# Mutating a minibinder against a DmmA-like domain

The target, the DmmA-like C-terminal domain of a Bacillales protein (DmmA is a dimethylamine monooxygenase subunit): MTKRHPDSPSRFVIHRRSRKHLVFVDAHGVADVIPDVRRMAATGYPVEWNLIGEREKDTDAHVVIASLISARRTWPRIDDSDALRIYLEKQPMGTHLYIAASWTSARALARIAEMLGYAKEDIQIRGHGQRYDQVFCIACYTINPIGDAPTVLCRQCGKTIAVSDHYSRRLDAVLGYLTLDTMPKKEET

The starting 67-residue binder: MTEEELYAIILKVLAESAKQGIPESEVLRKISEAIVENSPPDNLFTYSEVTKVFEKVSKELGIELRD

The target's site is mostly loop: Arg17, Arg19, Tyr45, Gln91 to Gly94 and Gly117 to Asp122, with helical Leu88 to Lys90 and Leu116 alongside. The binder meets it with helix 2, helix 3 and the loop between them. All structures and binding outcomes here are computed, not measured. Mutations are always in the binder, and each mutant is built on the current lead, initially the starting design.

## 1. Glu37→Lys/Phe45→Trp/Tyr47→Leu

Glu37 in helix 2 forms a salt bridge with target Arg17, and loop residue Phe45 pairs backbones with target Met93. Tyr47 in helix 3 lies across the target's Glu89–Thr95 stretch, Gly117 and Tyr118. Is this mutant predicted to bind worse than the current lead?

Yes, far worse, with no reliable pose. Lysine may repel Arg17, and leucine cannot make tyrosine's side-chain hydrogen bonds, but the effects are inseparable.

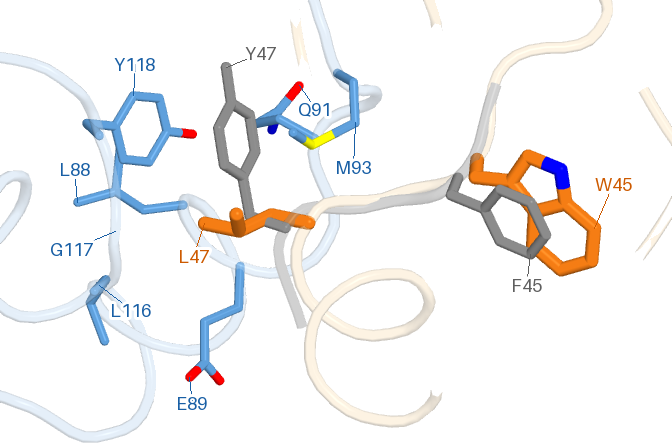
Tyr47→Leu and Phe45→Trp near target Glu89, Met93 and Tyr118, with old side chains gray, new ones orange and target residues blue. These views use one predicted model apiece and draw its polar contacts as dashes; the text goes by what most predictions agree on, which may be fewer bonds.

## 2. Val36→Leu/Tyr47→Val

Val36 in helix 2 rests against target Arg19, while Tyr47 hydrogen-bonds to the backbone of target Gly94 and Thr95. Does the modelled mutant hold the target more tightly?

Seemingly not; its grip loosens sharply, and its placement is uncertain. Valine may underfill tyrosine's space, or leucine may crowd Arg19.

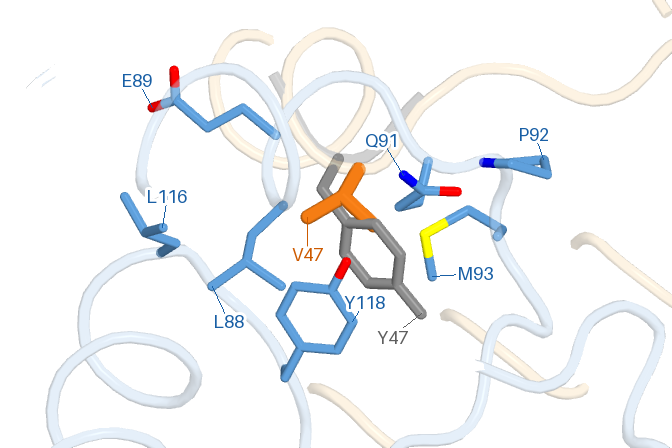
Tyr47→Val near target Gln91, Met93 and Tyr118.

## 3. Ser32→Gln/Tyr47→Ser

Ser32 in helix 2 only grazes target Met93 and Gly94, whereas Tyr47 is extensively engaged. Does this pair reduce predicted affinity?

Yes, greatly, and no convincing complex emerges. Serine probably offers too little nonpolar surface at 47, though glutamine may contribute.

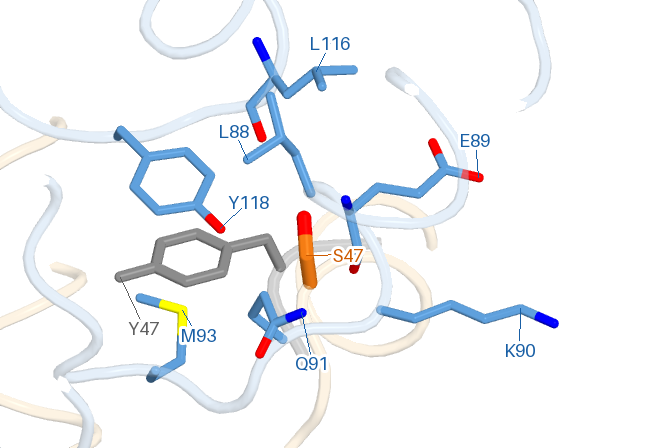
Tyr47→Ser, laid onto the earlier design's pose, near target Glu89, Met93 and Tyr118.

## 4. Ile9→Leu/Leu28→Thr

Ile9 in helix 1 has no lasting target contact, and Leu28 in helix 2 brushes target Gly117. What is the predicted effect on binding?

Positive, and this becomes the current lead. Thr28 settles against target Ala119, perhaps because a shorter side chain fits this loop better; Leu9 still makes no steady contact. The gain comes despite losing the bridge from Glu37 to target Arg17 and the bond from Tyr47 to target Gly94.

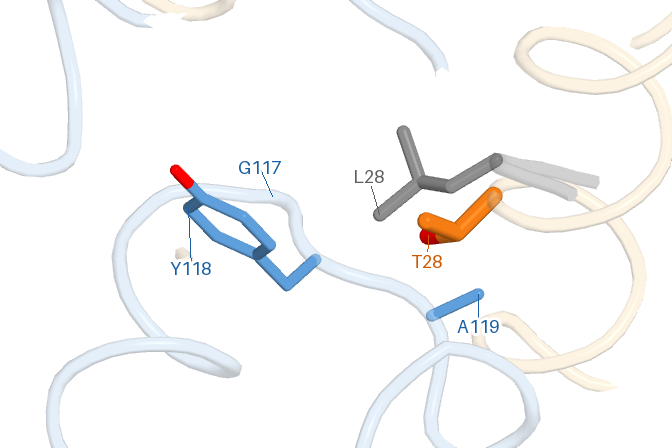
Leu28→Thr beside target Gly117, Tyr118 and Ala119.

## 5. Pro41→Asp/Thr46→Trp

In the binder's loop, Pro41 touches target Arg19 and Tyr45, and Thr46 touches target Lys90 and Gln91. In which direction do these mutations push predicted binding?

Steeply downward, leaving no trustworthy pose. Losing proline may slacken the loop, or tryptophan may be too bulky.

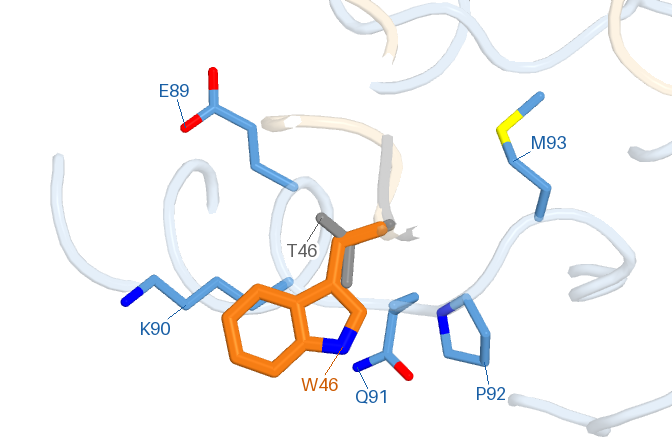
Thr46→Trp near target Lys90, Gln91 and Pro92.

## 6. Ser25→Thr/Glu33→Pro/Ser48→Thr

In helix 2, Ser25 skims target Lys120 and Glu33 bridges to target Arg17. Ser48 in helix 3 hydrogen-bonds to target Glu89. Is predicted binding gained or reduced?

Reduced. Thr48 keeps the hydrogen bonds, but Thr25 loses contact and Pro33 touches Arg17 without a salt bridge. Bridges from Arg29 to target Glu121 and Glu37 to Arg17 do not compensate. Proline may distort the helix, which would fit Thr28 leaving target Ala119.

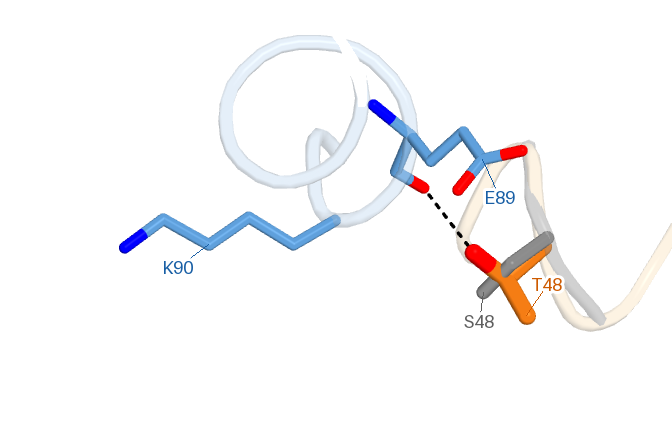
Ser48→Thr beside target Glu89 and Lys90.

## 7. Phe45→Tyr/Val50→Trp

Phe45 bonds to target Met93 through its backbone, and Val50 in helix 3 leans on the same methionine. Is this mutant expected to be the poorer binder?

Yes, by far. The backbone bond survives and Trp50 also reaches target Gly117, but binder Val36, Pro41 and Leu44 lose target Arg19, Tyr45 and Pro92, respectively. The added bulk may lever the binder's loop away.

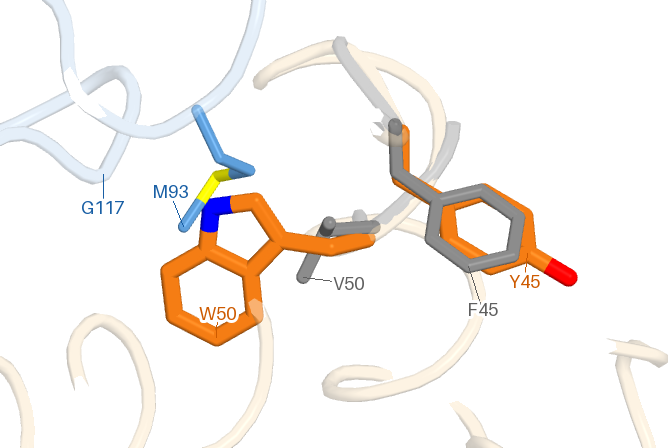
Phe45→Tyr and Val50→Trp with target Met93 and Gly117.

## 8. Leu44→Glu/Phe45→Glu

Loop residue Leu44 lies against target Arg19 and Pro92, next to Phe45's backbone bond with target Met93. Is the predicted hold tighter?

Seemingly not; it is much looser, and the pose is unresolved. Despite the nearby arginine, adjacent negative charges probably substitute poorly for hydrophobic side chains that support the loop.

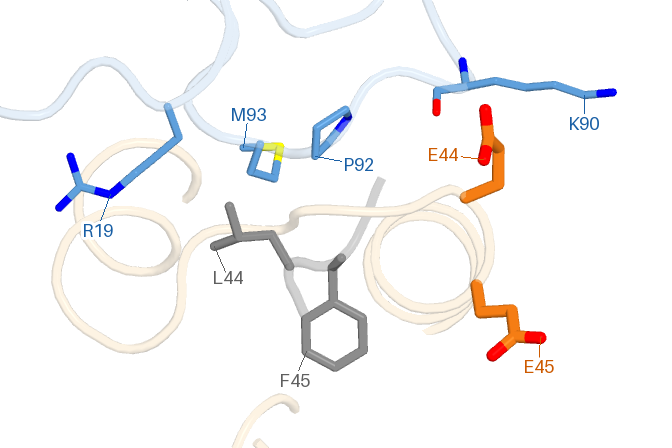
Leu44→Glu and Phe45→Glu, laid onto the earlier design's pose, near target Arg19, Pro92 and Met93.

## 9. Glu37→Asp/Glu55→Lys

Neither Glu37 nor helix 3's Glu55 steadily touches the target in the current lead. Do these mutations reduce computed affinity?

No, they raise it, and both are carried forward. Asp37 forms a salt bridge with target Arg17, suggesting that the shorter acid positions its charge better. Lys55 makes no lasting contact, though an indirect contribution is possible.

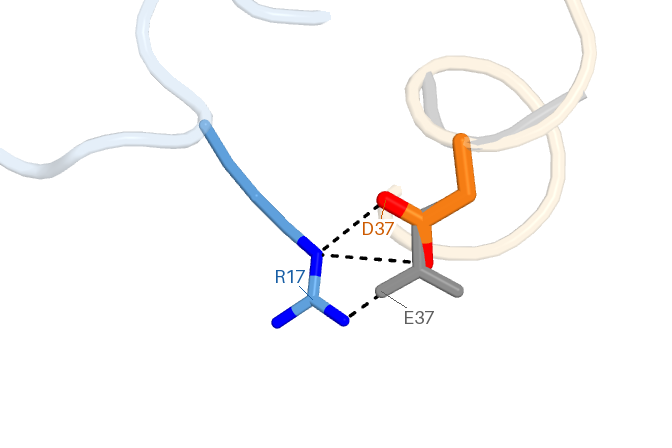
Glu37→Asp with target Arg17.

## 10. Asp42→Gly/Tyr47→Ile

Loop residue Asp42 has no stable target partner. Tyr47 retains its broad contacts and again bonds to target Gly94 as well as Thr95. What is the predicted effect, in brief?

Strongly negative. Ile47 keeps backbone bonds to target Glu89 and Gln91 but loses those to Gly94 and Thr95, and covers less of the site. Pro41 also leaves target Tyr45, perhaps because glycine makes the loop too flexible.

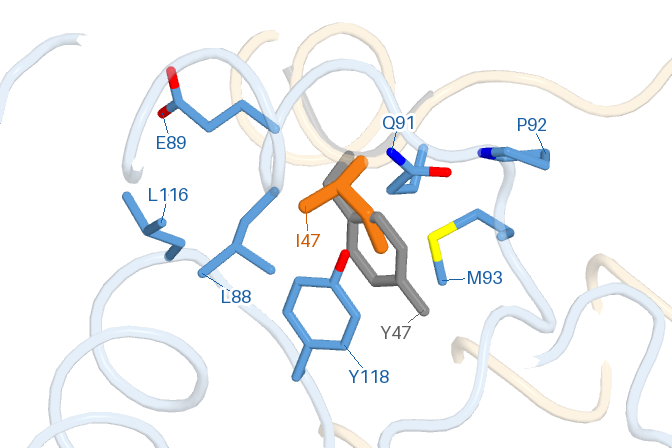
Tyr47→Ile near target Glu89, Met93 and Tyr118.

## 11. Lys30→Leu/Leu44→Thr/Tyr47→Ile

Lys30 in helix 2 makes no steady target contact, Leu44 touches target Arg19 and Pro92, and Tyr47 spans the site's middle. Which way does predicted binding move?

Nowhere; it stays about level, and the current lead stands. Thr44 shifts to target Met93, while Ile47 contacts target Glu89, Gln91, Met93, Gly117 and Tyr118. Val36 gains a backbone bond to target Arg19, but Glu26 approaches the like-charged target Glu121. Isoleucine can apparently be tolerated, casting suspicion on Gly42 in the previous mutant.

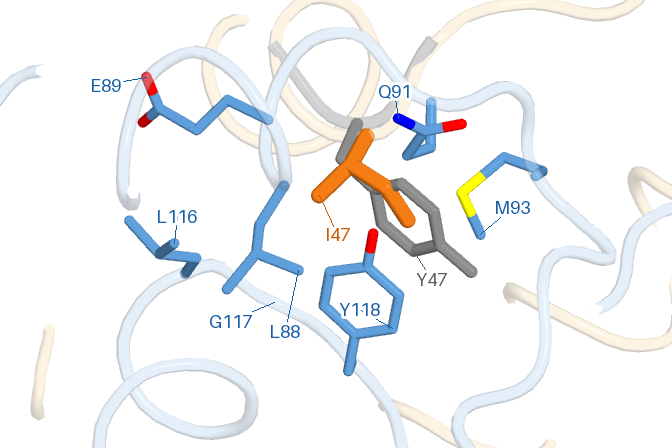
Tyr47→Ile among target Gln91, Met93, Gly117 and Tyr118.

## 12. Val13→Ile/Ile35→Val/Tyr47→Ile

Val13 in helix 1 lacks steady target contact. Ile35 in helix 2 and Tyr47 both press on target Met93. Is binding gained or reduced in the prediction?

Gained, making this the current lead. Val35 keeps Met93, and Ile47 sits as in mutant 11. Binder Ser25 now meets target Lys120, Ser32 hydrogen-bonds to target Asp122, and Thr51 bonds to target Leu116's backbone. Smaller side chains around Met93 may let the helices seat closer, but no mutation can be credited alone.

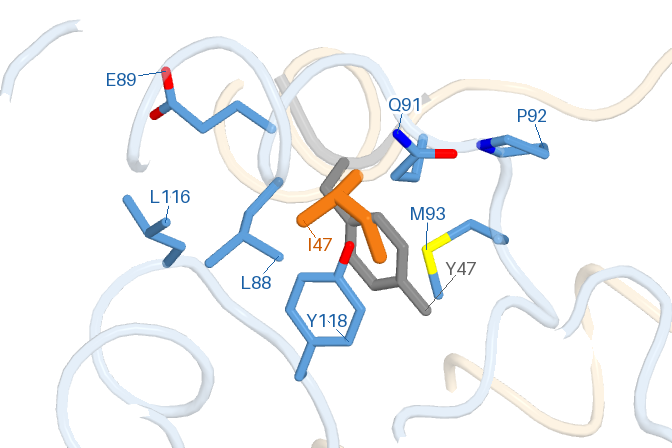
Tyr47→Ile near target Glu89, Gln91, Met93 and Tyr118.

## 13. Glu33→Asp/Val36→Thr

Glu33 bridges to target Arg17, and Val36 touches both target Arg17 and Arg19. Is this mutant predicted to bind worse?

Yes, much worse. Both positions keep their contacts, and only Pro41's contact with Arg19 disappears, which hardly explains so large a drop.

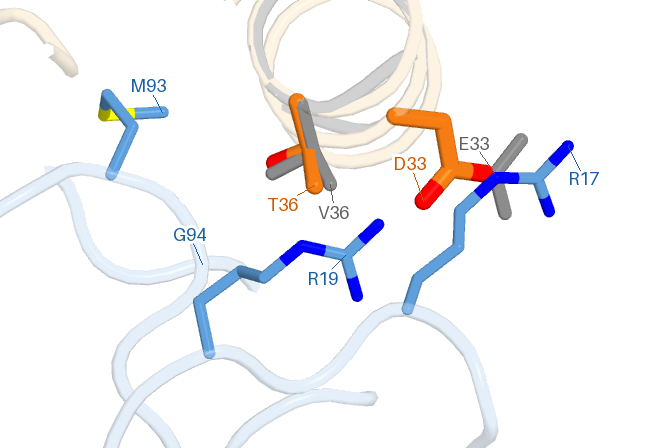
Val36→Thr and Glu33→Asp beside target Arg17 and Arg19.

## 14. Val36→Thr/Pro41→Tyr

Val36 and Pro41 share target Arg19, and also touch target Arg17 and Tyr45, respectively. Does the modelled mutant grip more tightly?

Seemingly not; it loosens, although Thr36 adds a backbone bond to Arg19 and Tyr41 reaches target Pro46. Valine's nonpolar surface or proline's rigidity may matter more than extra contacts.

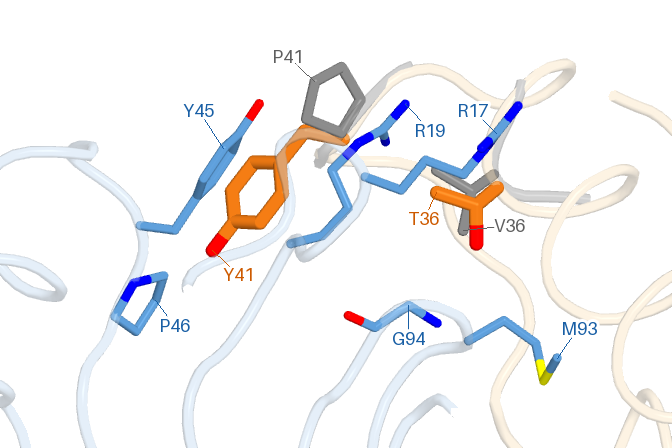
Val36→Thr and Pro41→Tyr near target Arg17, Arg19, Tyr45 and Pro46.

## 15. Ser32→Asn/Val36→Pro/Leu44→Phe

Ser32 bonds to target Asp122, Val36 lies against both target arginines, and Leu44 touches target Arg19 and Pro92. Do these changes lower expected affinity?

Yes, severely. Asn32 keeps Asp122 and gains target Met93, Gly117 and Ala119, but Pro36 moves to target Met93 and Gly94. Binder positions 36, 41 and 44 all lose Arg19, possibly because proline deforms helix 2.

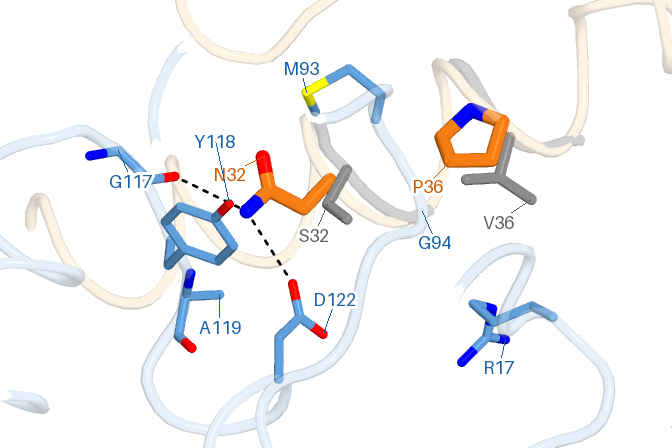
Ser32→Asn and Val36→Pro near target Arg17, Met93, Gly117 and Asp122.

## 16. Arg29→Thr/Ser48→Asn/Val50→Ala

Arg29 in helix 2 touches target Glu121, Ser48 pairs backbones with target Glu89, and Val50 meets target Met93. What is the predicted effect?

Negative. All these contacts persist, so the cause is unclear. Removing a positive charge near Glu121 or thinning the cover over Met93 could contribute.

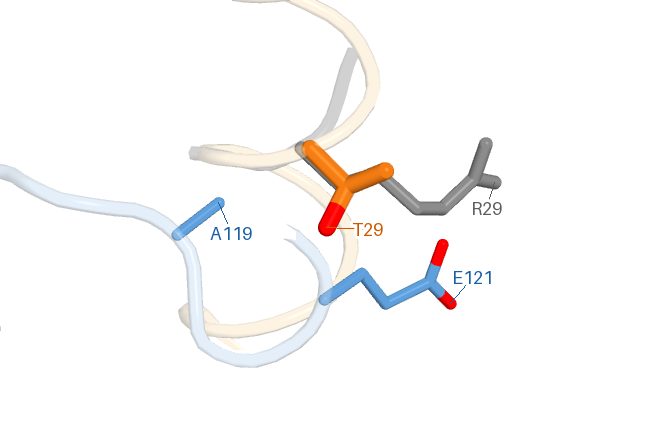
Arg29→Thr near target Ala119 and Glu121.

## What the target wants

The best design is mutant 12, with a confidently modelled interface and far better predicted binding than the start. It carries Ile9→Leu/Val13→Ile/Leu28→Thr/Ile35→Val/Glu37→Asp/Tyr47→Ile/Glu55→Lys.

Its sequence: MTEEELYALILKILAESAKQGIPESEVTRKISEAVVDNSPPDNLFTISEVTKVFKKVSKELGIELRD

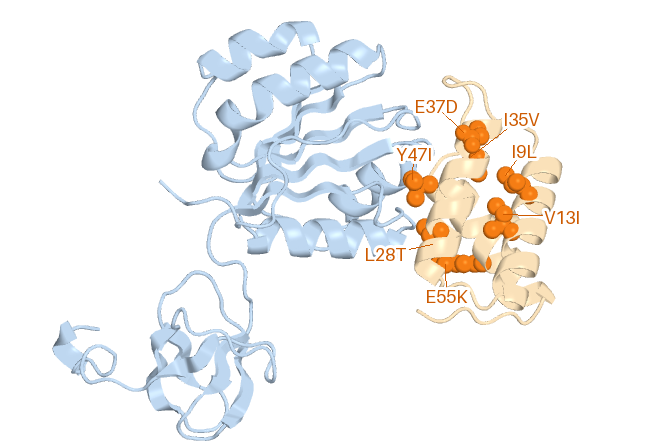
The whole final complex, with the target pale blue, the binder pale orange and side chains that differ from the start as orange spheres.

The predictions favor moderately sized hydrophobic side chains around target Met93: binder Val35, Val50 and Ile47, with tyrosine also workable at 47. Binder positions 45, 47 and 48 supply backbone bonds to target Met93, Gln91 and Glu89. Target Arg17 suits the acids Glu33 and Asp37, whereas Arg19 suits nonpolar Val36, Pro41 and Leu44. Along the target's Leu116–Asp122 stretch, the predictions favor small polar Ser25, Thr28, Ser32 and Thr51, with Arg29 beside Glu121.

Because mutations came in groups, the warnings are tentative. The predictions disfavor proline within helix 2, replacing Val36 or Pro41, glycine at 42, paired acids at 44 and 45, tryptophan at 45, 46 or 50, and leucine, valine or serine at 47.